# Exploring a minibinder's interface with a Vibrio YqcC-like protein

The target is a YqcC-like domain-containing protein from Vibrio.

Target sequence: MVPYLPISSRFFFMSKYYQLNQSLNELEQCLKMLQLWQDRPPSVQDLSSQQPFAVDTLLPEQWLQWIFIPQMRQRMLTATVPSGFAMTPYFIEAWQDNPGYQPVIATLIKIEEHCRGA

Starting binder: MARRKKTKEEQRYLNKLEDFIREHVPDEEDRRIALEAVENQRVSNDPAARELLLKAAEFLEKHYGEKLPPFLRSMFDQFIRGGSLGIFKKKR

Folding the sequences together gives this model.
Amino acid sequence: MVPYLPISSRFFFMSKYYQLNQSLNELEQCLKMLQLWQDRPPSVQDLSSQQPFAVDTLLPEQWLQWIFIPQMRQRMLTATVPSGFAMTPYFIEAWQDNPGYQPVIATLIKIEEHCRGA
Amino acid sequence: MARRKKTKEEQRYLNKLEDFIREHVPDEEDRRIALEAVENQRVSNDPAARELLLKAAEFLEKHYGEKLPPFLRSMFDQFIRGGSLGIFKKKR
Repeated sequence: MVPYLPISSRFFFMSKYYQLNQSLNELEQCLKMLQLWQDRPPSVQDLSSQQPFAVDTLLPEQWLQWIFIPQMRQRMLTATVPSGFAMTPYFIEAWQDNPGYQPVIATLIKIEEHCRGA
Repeated sequence: MARRKKTKEEQRYLNKLEDFIREHVPDEEDRRIALEAVENQRVSNDPAARELLLKAAEFLEKHYGEKLPPFLRSMFDQFIRGGSLGIFKKKR
């Protein structure tokens, strides 16, 4: 049975976070199309890294799939989406030898813009 | 395979941080202390090593923040706020 989302949650998505939700969906699709989306999660220990972007335990795409996207989606439901963050320089540096990943970077820029000063 | 890439990314991060410290921190004692924090992080998973690196990052942001390249600024913003969840936490 497909879970029924509460009516208030659906209206919240449609009214306040419509563009952010679309950009998060686009991010997920970019990762899948580039074969960066994984079926198996990292370990609980790796996900609990105290380093920026979990740089010691996760690949950049793993941080996006297993930390960033789920957290953003949860925060949209509770209206606690962060603002004023700049994550794209990390991905630009990490993927400097992967020009095919530019669509992911472009989507991250859109997400940052949607969260700027909201 | 994934863990090797994360190791490469951590090494890149710490190397760039070391290069920044050597290039932009003129005070010999401040430079020595900051480089020690980087070296401790290279060789240890100890919470004390993390705490020392965090203090160094806060010092560098406070006193040399205008010289931070975008990559290090992004890393410090995450780190100071709370590591892998940094953008989701309030700055301390």

Every structure and binding outcome here is a computed prediction, not a measurement.

## 1. I87P

How does I87P compare with the starting binder, our first reference? Its predicted affinity is a close match, so the reference stays.

In the binder's C-terminal loop, I87 rests against the target's F68 and F85. Proline keeps the F85 contact and trades F68 for the target's W63. A compact nonpolar ring seems to serve this aromatic patch about as well as a branched chain.

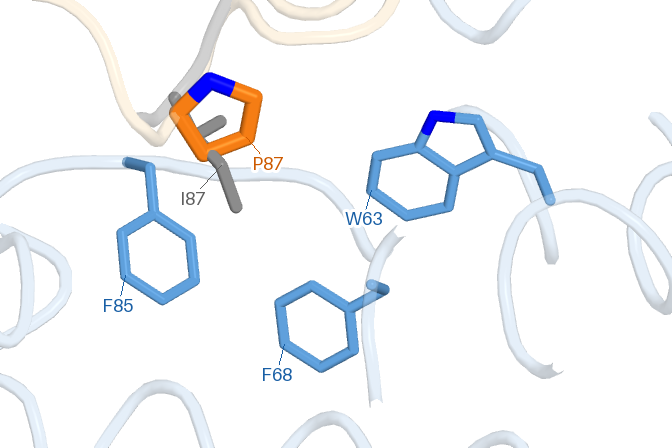
I87P, with the old side chain in gray, the new one in orange, and target residues W63, F68 and F85 in blue. Here and below, any dashes link polar atoms that lie close in one sampled model; the description keeps to bonds found in a majority of the models.

## 2. F79Y+R81Q

Does F79Y+R81Q raise, lower or preserve binding? It lowers predicted binding, and the pair is dropped.

Both mutations sit in the binder's helix 4. Y79 meets the target's P52 just as F79 does, while Q81 loses the arginine's glancing contact with the target's G84. Tyrosine's hydroxyl may be awkward to accommodate, or the lost positive charge may matter, but this variant cannot separate the two.

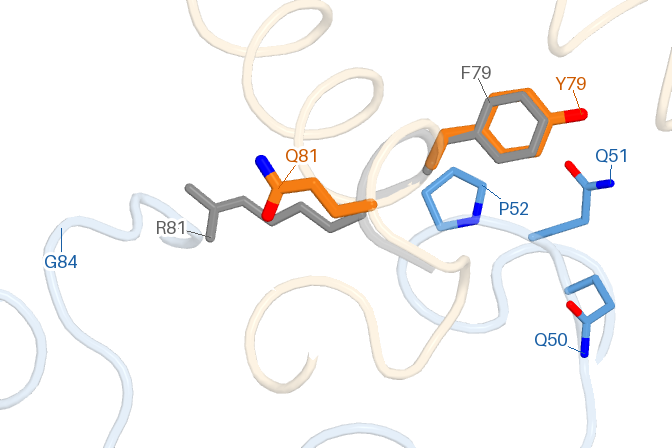
F79Y+R81Q, with target residues Q50, Q51, P52 and G84.

## 3. R50Q+S84F

If R50Q+S84F were built, would it beat the reference? Probably not; the two are predicted to be even, so neither mutation is kept.

In helix 3, the new glutamine hydrogen-bonds to the target's Q51, replacing the arginine's bond to the target's Q50 backbone. In the C-terminal loop, binder S84 hydrogen-bonds with the target's S49, Q51 and W63, whereas F84 settles among the target's I67, F68, Q71, M72, R75 and P82.

The loop rearranges, with binder L85 taking over from I87 against the target's F68 and F85. New hydrophobic contact plausibly offsets the lost hydrogen bonds.

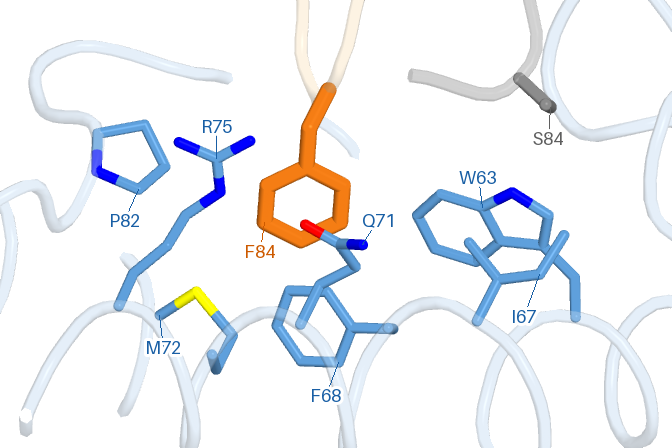
S84F, with the old binder laid onto the new pose, and target residues W63, I67, F68, Q71, M72, R75 and P82.

## 4. S74V

Is S74V harmful or helpful? Helpful, according to the prediction, and this variant becomes the reference.

In helix 4, S74 touches the target's P89 and hydrogen-bonds to its A86 backbone. Valine gives up that bond and makes nonpolar contact with both residues, while binder F79 picks up a contact with the target's Q51. This part of the target is largely hydrophobic, so covering it with valine's methyl groups is probably worth more than the serine's hydrogen bond.

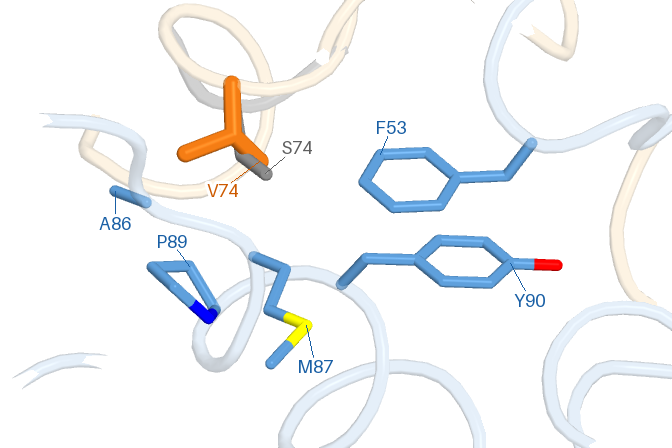
S74V, with target residues F53, A86, M87, P89 and Y90.

## 5. E10Q+P47E

Should E10Q+P47E count as a gain-of-binding variant? Yes, it gains predicted binding, and both mutations join S74V in the reference.

Binder position 10, in helix 1, lies against the target's V55 and D56 before and after. Glutamine keeps glutamate's shape without its charge, which may ease repulsion from D56. Position 47, in helix 3, has no stable target contact either way.

Elsewhere, binder Q41 gains a hydrogen bond to the target's Q51, binder F79 loses touch with that residue, and binder R50 loses its bond to the target's Q50 backbone. The charge explanation is appealing, but neither mutation can take the credit alone.

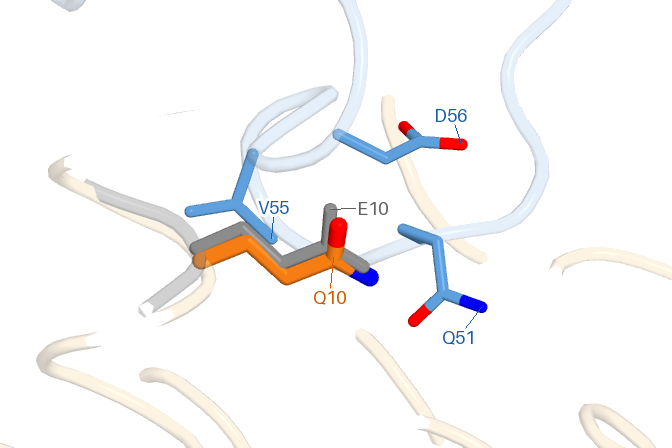
E10Q, with target residues Q51, V55 and D56.

## 6. E9I+I87P

Is binding preserved in E9I+I87P? Yes, predicted binding is essentially preserved, and the reference is unchanged.

In helix 1, E9 touches the target's P60, while isoleucine reaches the target's V55, Y90, E93 and A94 instead. Binder K8 gains a salt bridge to the target's D97, but binder R12 lets go of E93 and A94. In the loop, P87 keeps the target's W63 and F85 and loses its P82, all touched by I87 in this reference. The gains and losses appear to cancel.

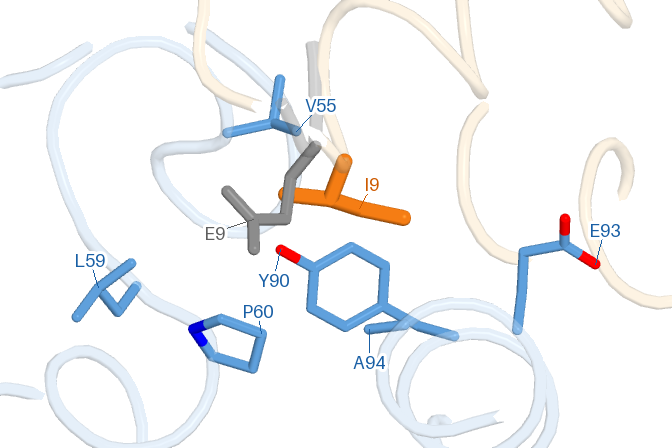
E9I, with target residues V55, L59, P60, Y90, E93 and A94.

## 7. E9H

How does E9H measure up to the reference in affinity? The prediction puts them close together, so the mutation is not adopted.

Histidine keeps the contact with the target's P60 and adds its A94. Nearby, binder R12 forms a salt bridge with the target's D97, and binder Y13 meets the target's V55. These additions bring no clear benefit, perhaps because exposed charges already interact well with water.

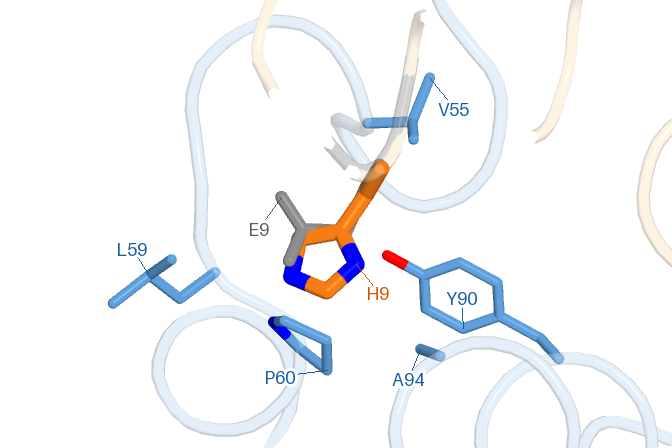
E9H, with target residues V55, L59, P60, Y90 and A94.

## 8. E9H+I87P

Consider E9H+I87P: does binding rise, fall or hold? It holds in the model, and the reference stays.

Binder H9 again adds the target's A94 to P60, and binder R12 reaches the target's Q96 and D97. P87 again gives up the target's P82 while retaining W63 and F85. Two mutations that are each neutral in earlier variants remain neutral together.

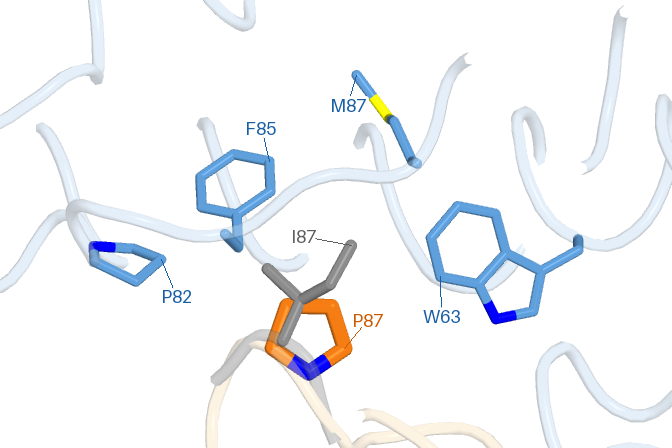
I87P, with target residues W63, P82, F85 and M87.

## 9. Q11L

Would a binder carrying Q11L beat the reference? Probably not; they are expected to bind equally well, so Q11 stays.

Although its helix 1 neighbors Q10 and R12 touch the target, position 11 makes no lasting contact as glutamine or leucine. The added hydrophobic surface presumably has nothing on the target to cover.

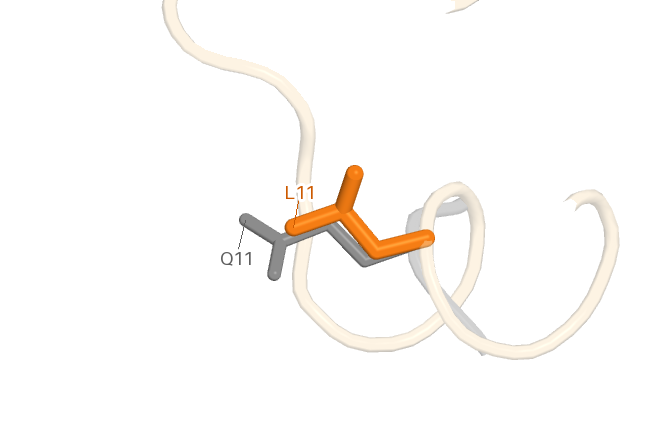
Q11L, with no target residue close enough to be drawn.

## 10. F79V

Does F79V hurt or help? It hurts predicted binding and is set aside.

Valine still touches the target's P52 from helix 4, but binder R12 loses its hydrogen bond to the target's A94 backbone, and binder S84 loses its backbone pairing with the target's S49. Aromatic rings stack well against proline, and a small, beta-branched valine probably supports that contact less well. With only one mutation present, the cost can be assigned to position 79.

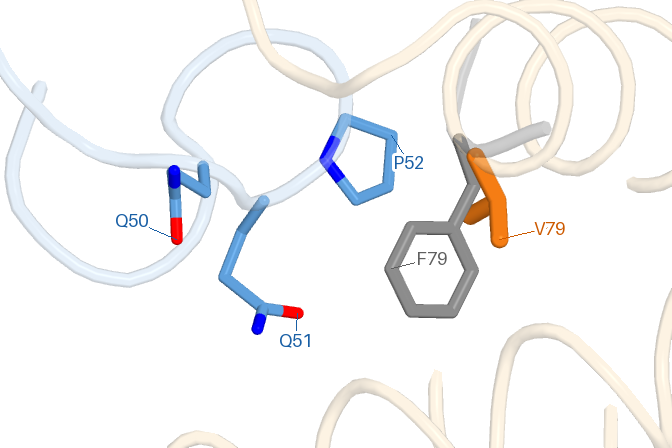
F79V, with target residues Q50, Q51 and P52.

## 11. E28P

Is E28P a gain-of-binding variant? No, its computed effect is neutral, and it is not carried forward.

Binder position 28 has no persistent target contact with either side chain. Proline often disrupts helices, but this site appears to lie near the start of helix 2, where its missing backbone NH would matter little.

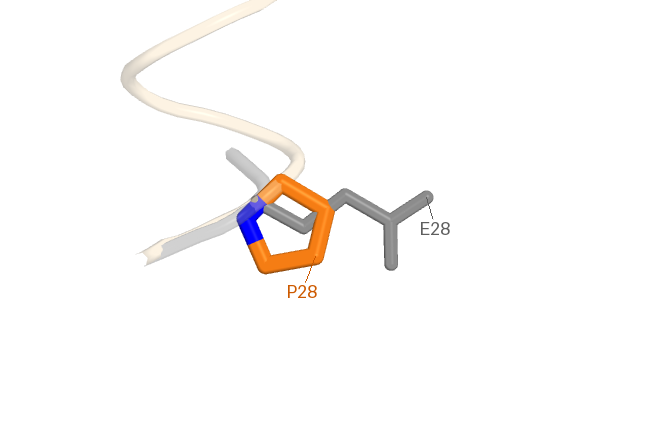
E28P, with no target residue near enough to show.

## 12. E9H+Q78N

Does binding survive E9H+Q78N? Yes, it is predicted to be essentially unchanged, and the reference stands.

Binder H9 once more touches the target's P60 and A94, with binder R12 bridging to the target's D97. In helix 4, the shorter N78 stays against the target's P52 and F53 but loses glutamine's hydrogen bond to the F53 backbone. Since E9H alone is neutral, that bond may be dispensable, or offset by a new one from binder S84 to the target's L47 backbone.

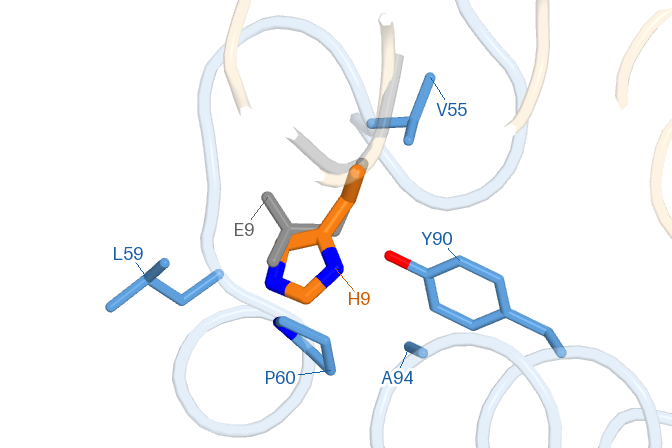
E9H, with target residues V55, L59, P60, Y90 and A94.

## 13. R4L+M75I

How does R4L+M75I compare with the reference? It falls short in predicted affinity, and both mutations are dropped.

In the binder's N-terminal loop, R4 forms a salt bridge with the target's D46 and a hydrogen bond to its T57 backbone. Leucine's side chain can do neither and has no stable contact. In helix 4, M75 spans the target's P52, F53, V55 and Y90, while the shorter, stiffer isoleucine misses V55.

Binder R12 and S84 also lose hydrogen bonds to the target's backbone. Either mutation, or both, could explain the decline.

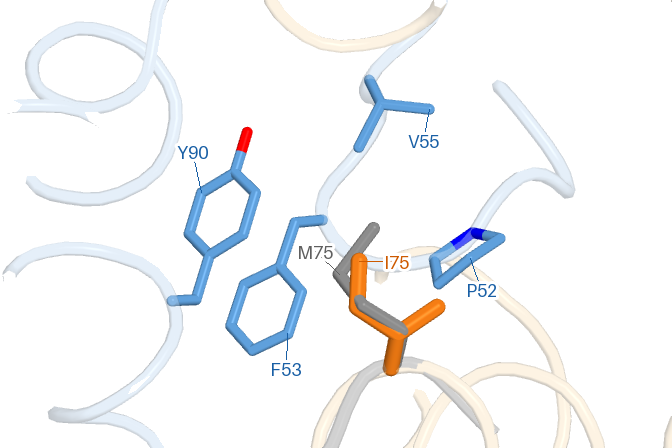
M75I, with target residues P52, F53, V55 and Y90.

## 14. H24E+I87P

Does H24E+I87P strengthen, weaken or preserve binding? It preserves modelled binding, leaving the reference in place.

Binder position 24, in helix 1, does not engage the target as histidine or glutamate. P87 repeats its pattern, holding the target's W63 and F85 without P82, which suggests that isoleucine's extra reach adds little.

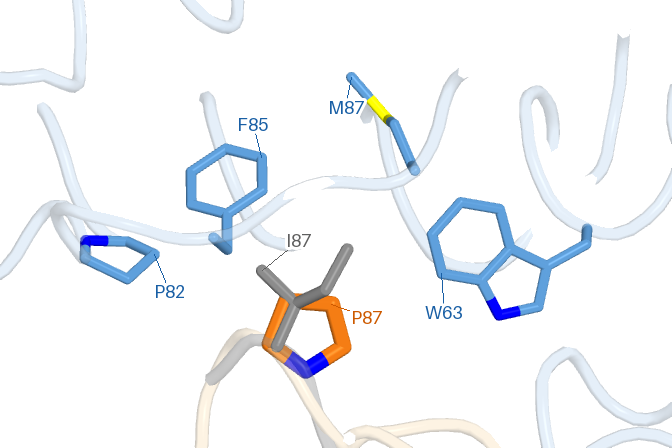
I87P, with target residues W63, P82, F85 and M87.

## 15. N40R

Assuming N40R were made, would it outdo the reference? Probably not; the prediction is a tie, so N40 remains.

Binder position 40 adjoins the interface residue Q41 in helix 2, yet neither asparagine nor the longer arginine finds a steady partner on the target. Binder Y13 gains a contact with the target's V55, with no evident payoff.

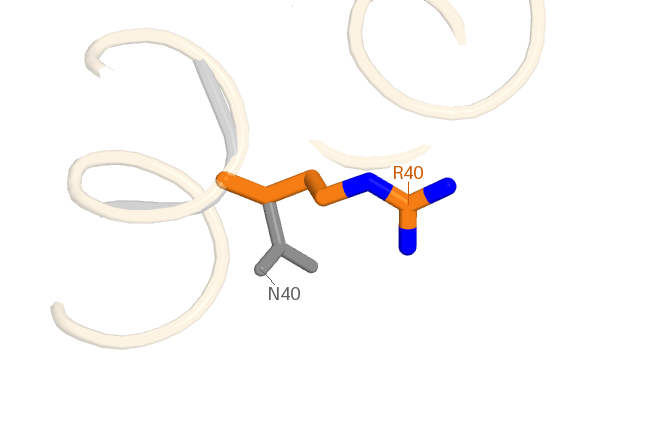
N40R, with no target residue within drawing range.

## 16. I33F

Is I33F helpful or harmful? Neither, by the prediction, and it is not kept.

This helix 2 position stays off the target with either side chain. Binder R12 loses its hydrogen bonds to the backbone of the target's E93 and A94. The contacts do not explain that distant change, but the neutral result suggests those bonds are not essential.

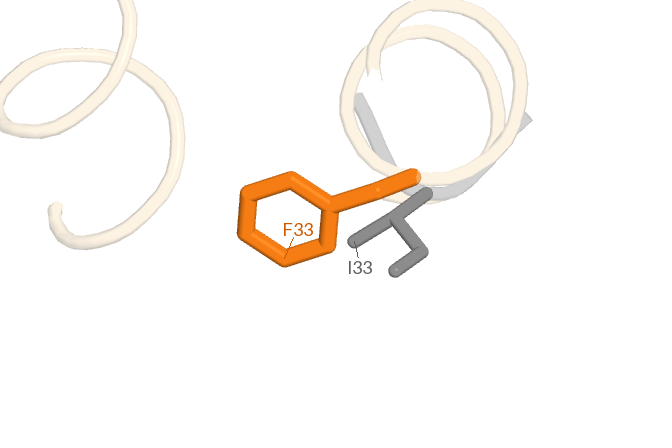
I33F, with no target residue close enough to appear.

## The best design and what the target wants

The best design carries E10Q+P47E+S74V and is predicted to bind far better than the starting binder, with a confidently modelled interface.

Final binder: MARRKKTKEQQRYLNKLEDFIREHVPDEEDRRIALEAVENQRVSNDEAARELLLKAAEFLEKHYGEKLPPFLRVMFDQFIRGGSLGIFKKKR

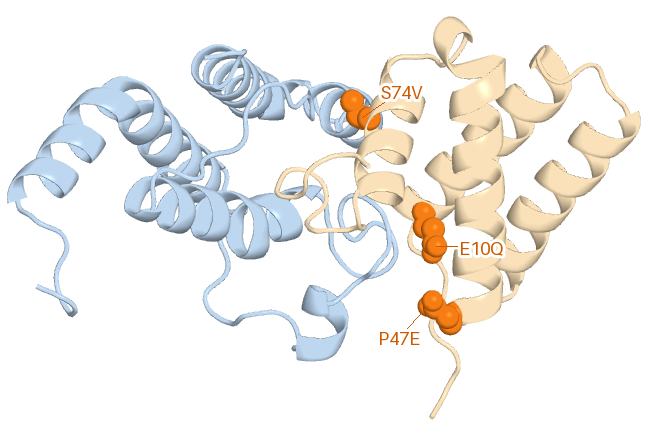
The final complex, with the target in pale blue, the binder in pale orange, and the side chains changed by E10Q+P47E+S74V as orange spheres.

The predictions favor a hydrophobic face on binder helix 4, where P70, F71, V74, M75 and F79 cover the target's P52, F53, V55, A86, P89 and Y90. The clearest preferences are valine over serine at 74 and phenylalanine over valine at 79. Position 78 appears to accept either glutamine or asparagine.

Near the binder's N-terminus, the favored design complements the target's acidic residues: binder R4 pairs with D46, binder R12 and K16 meet E93, and a neutral Q10 lies beside D56, although its benefit is seen only together with P47E. At the other end, binder S84 supplies hydrogen bonds, while nonpolar I87 and F88 cover the target's W63, F68, M72, P82 and F85. Proline does about as well at 87.

The predictions argue against shrinking binder F79 to valine, and against the pairs F79Y+R81Q and R4L+M75I. Extra contacts at position 9 and lone mutations away from the interface earn no clear gain. What they favor is nonpolar coverage of the target's central patch, with positive or neutral side chains facing its acidic edge.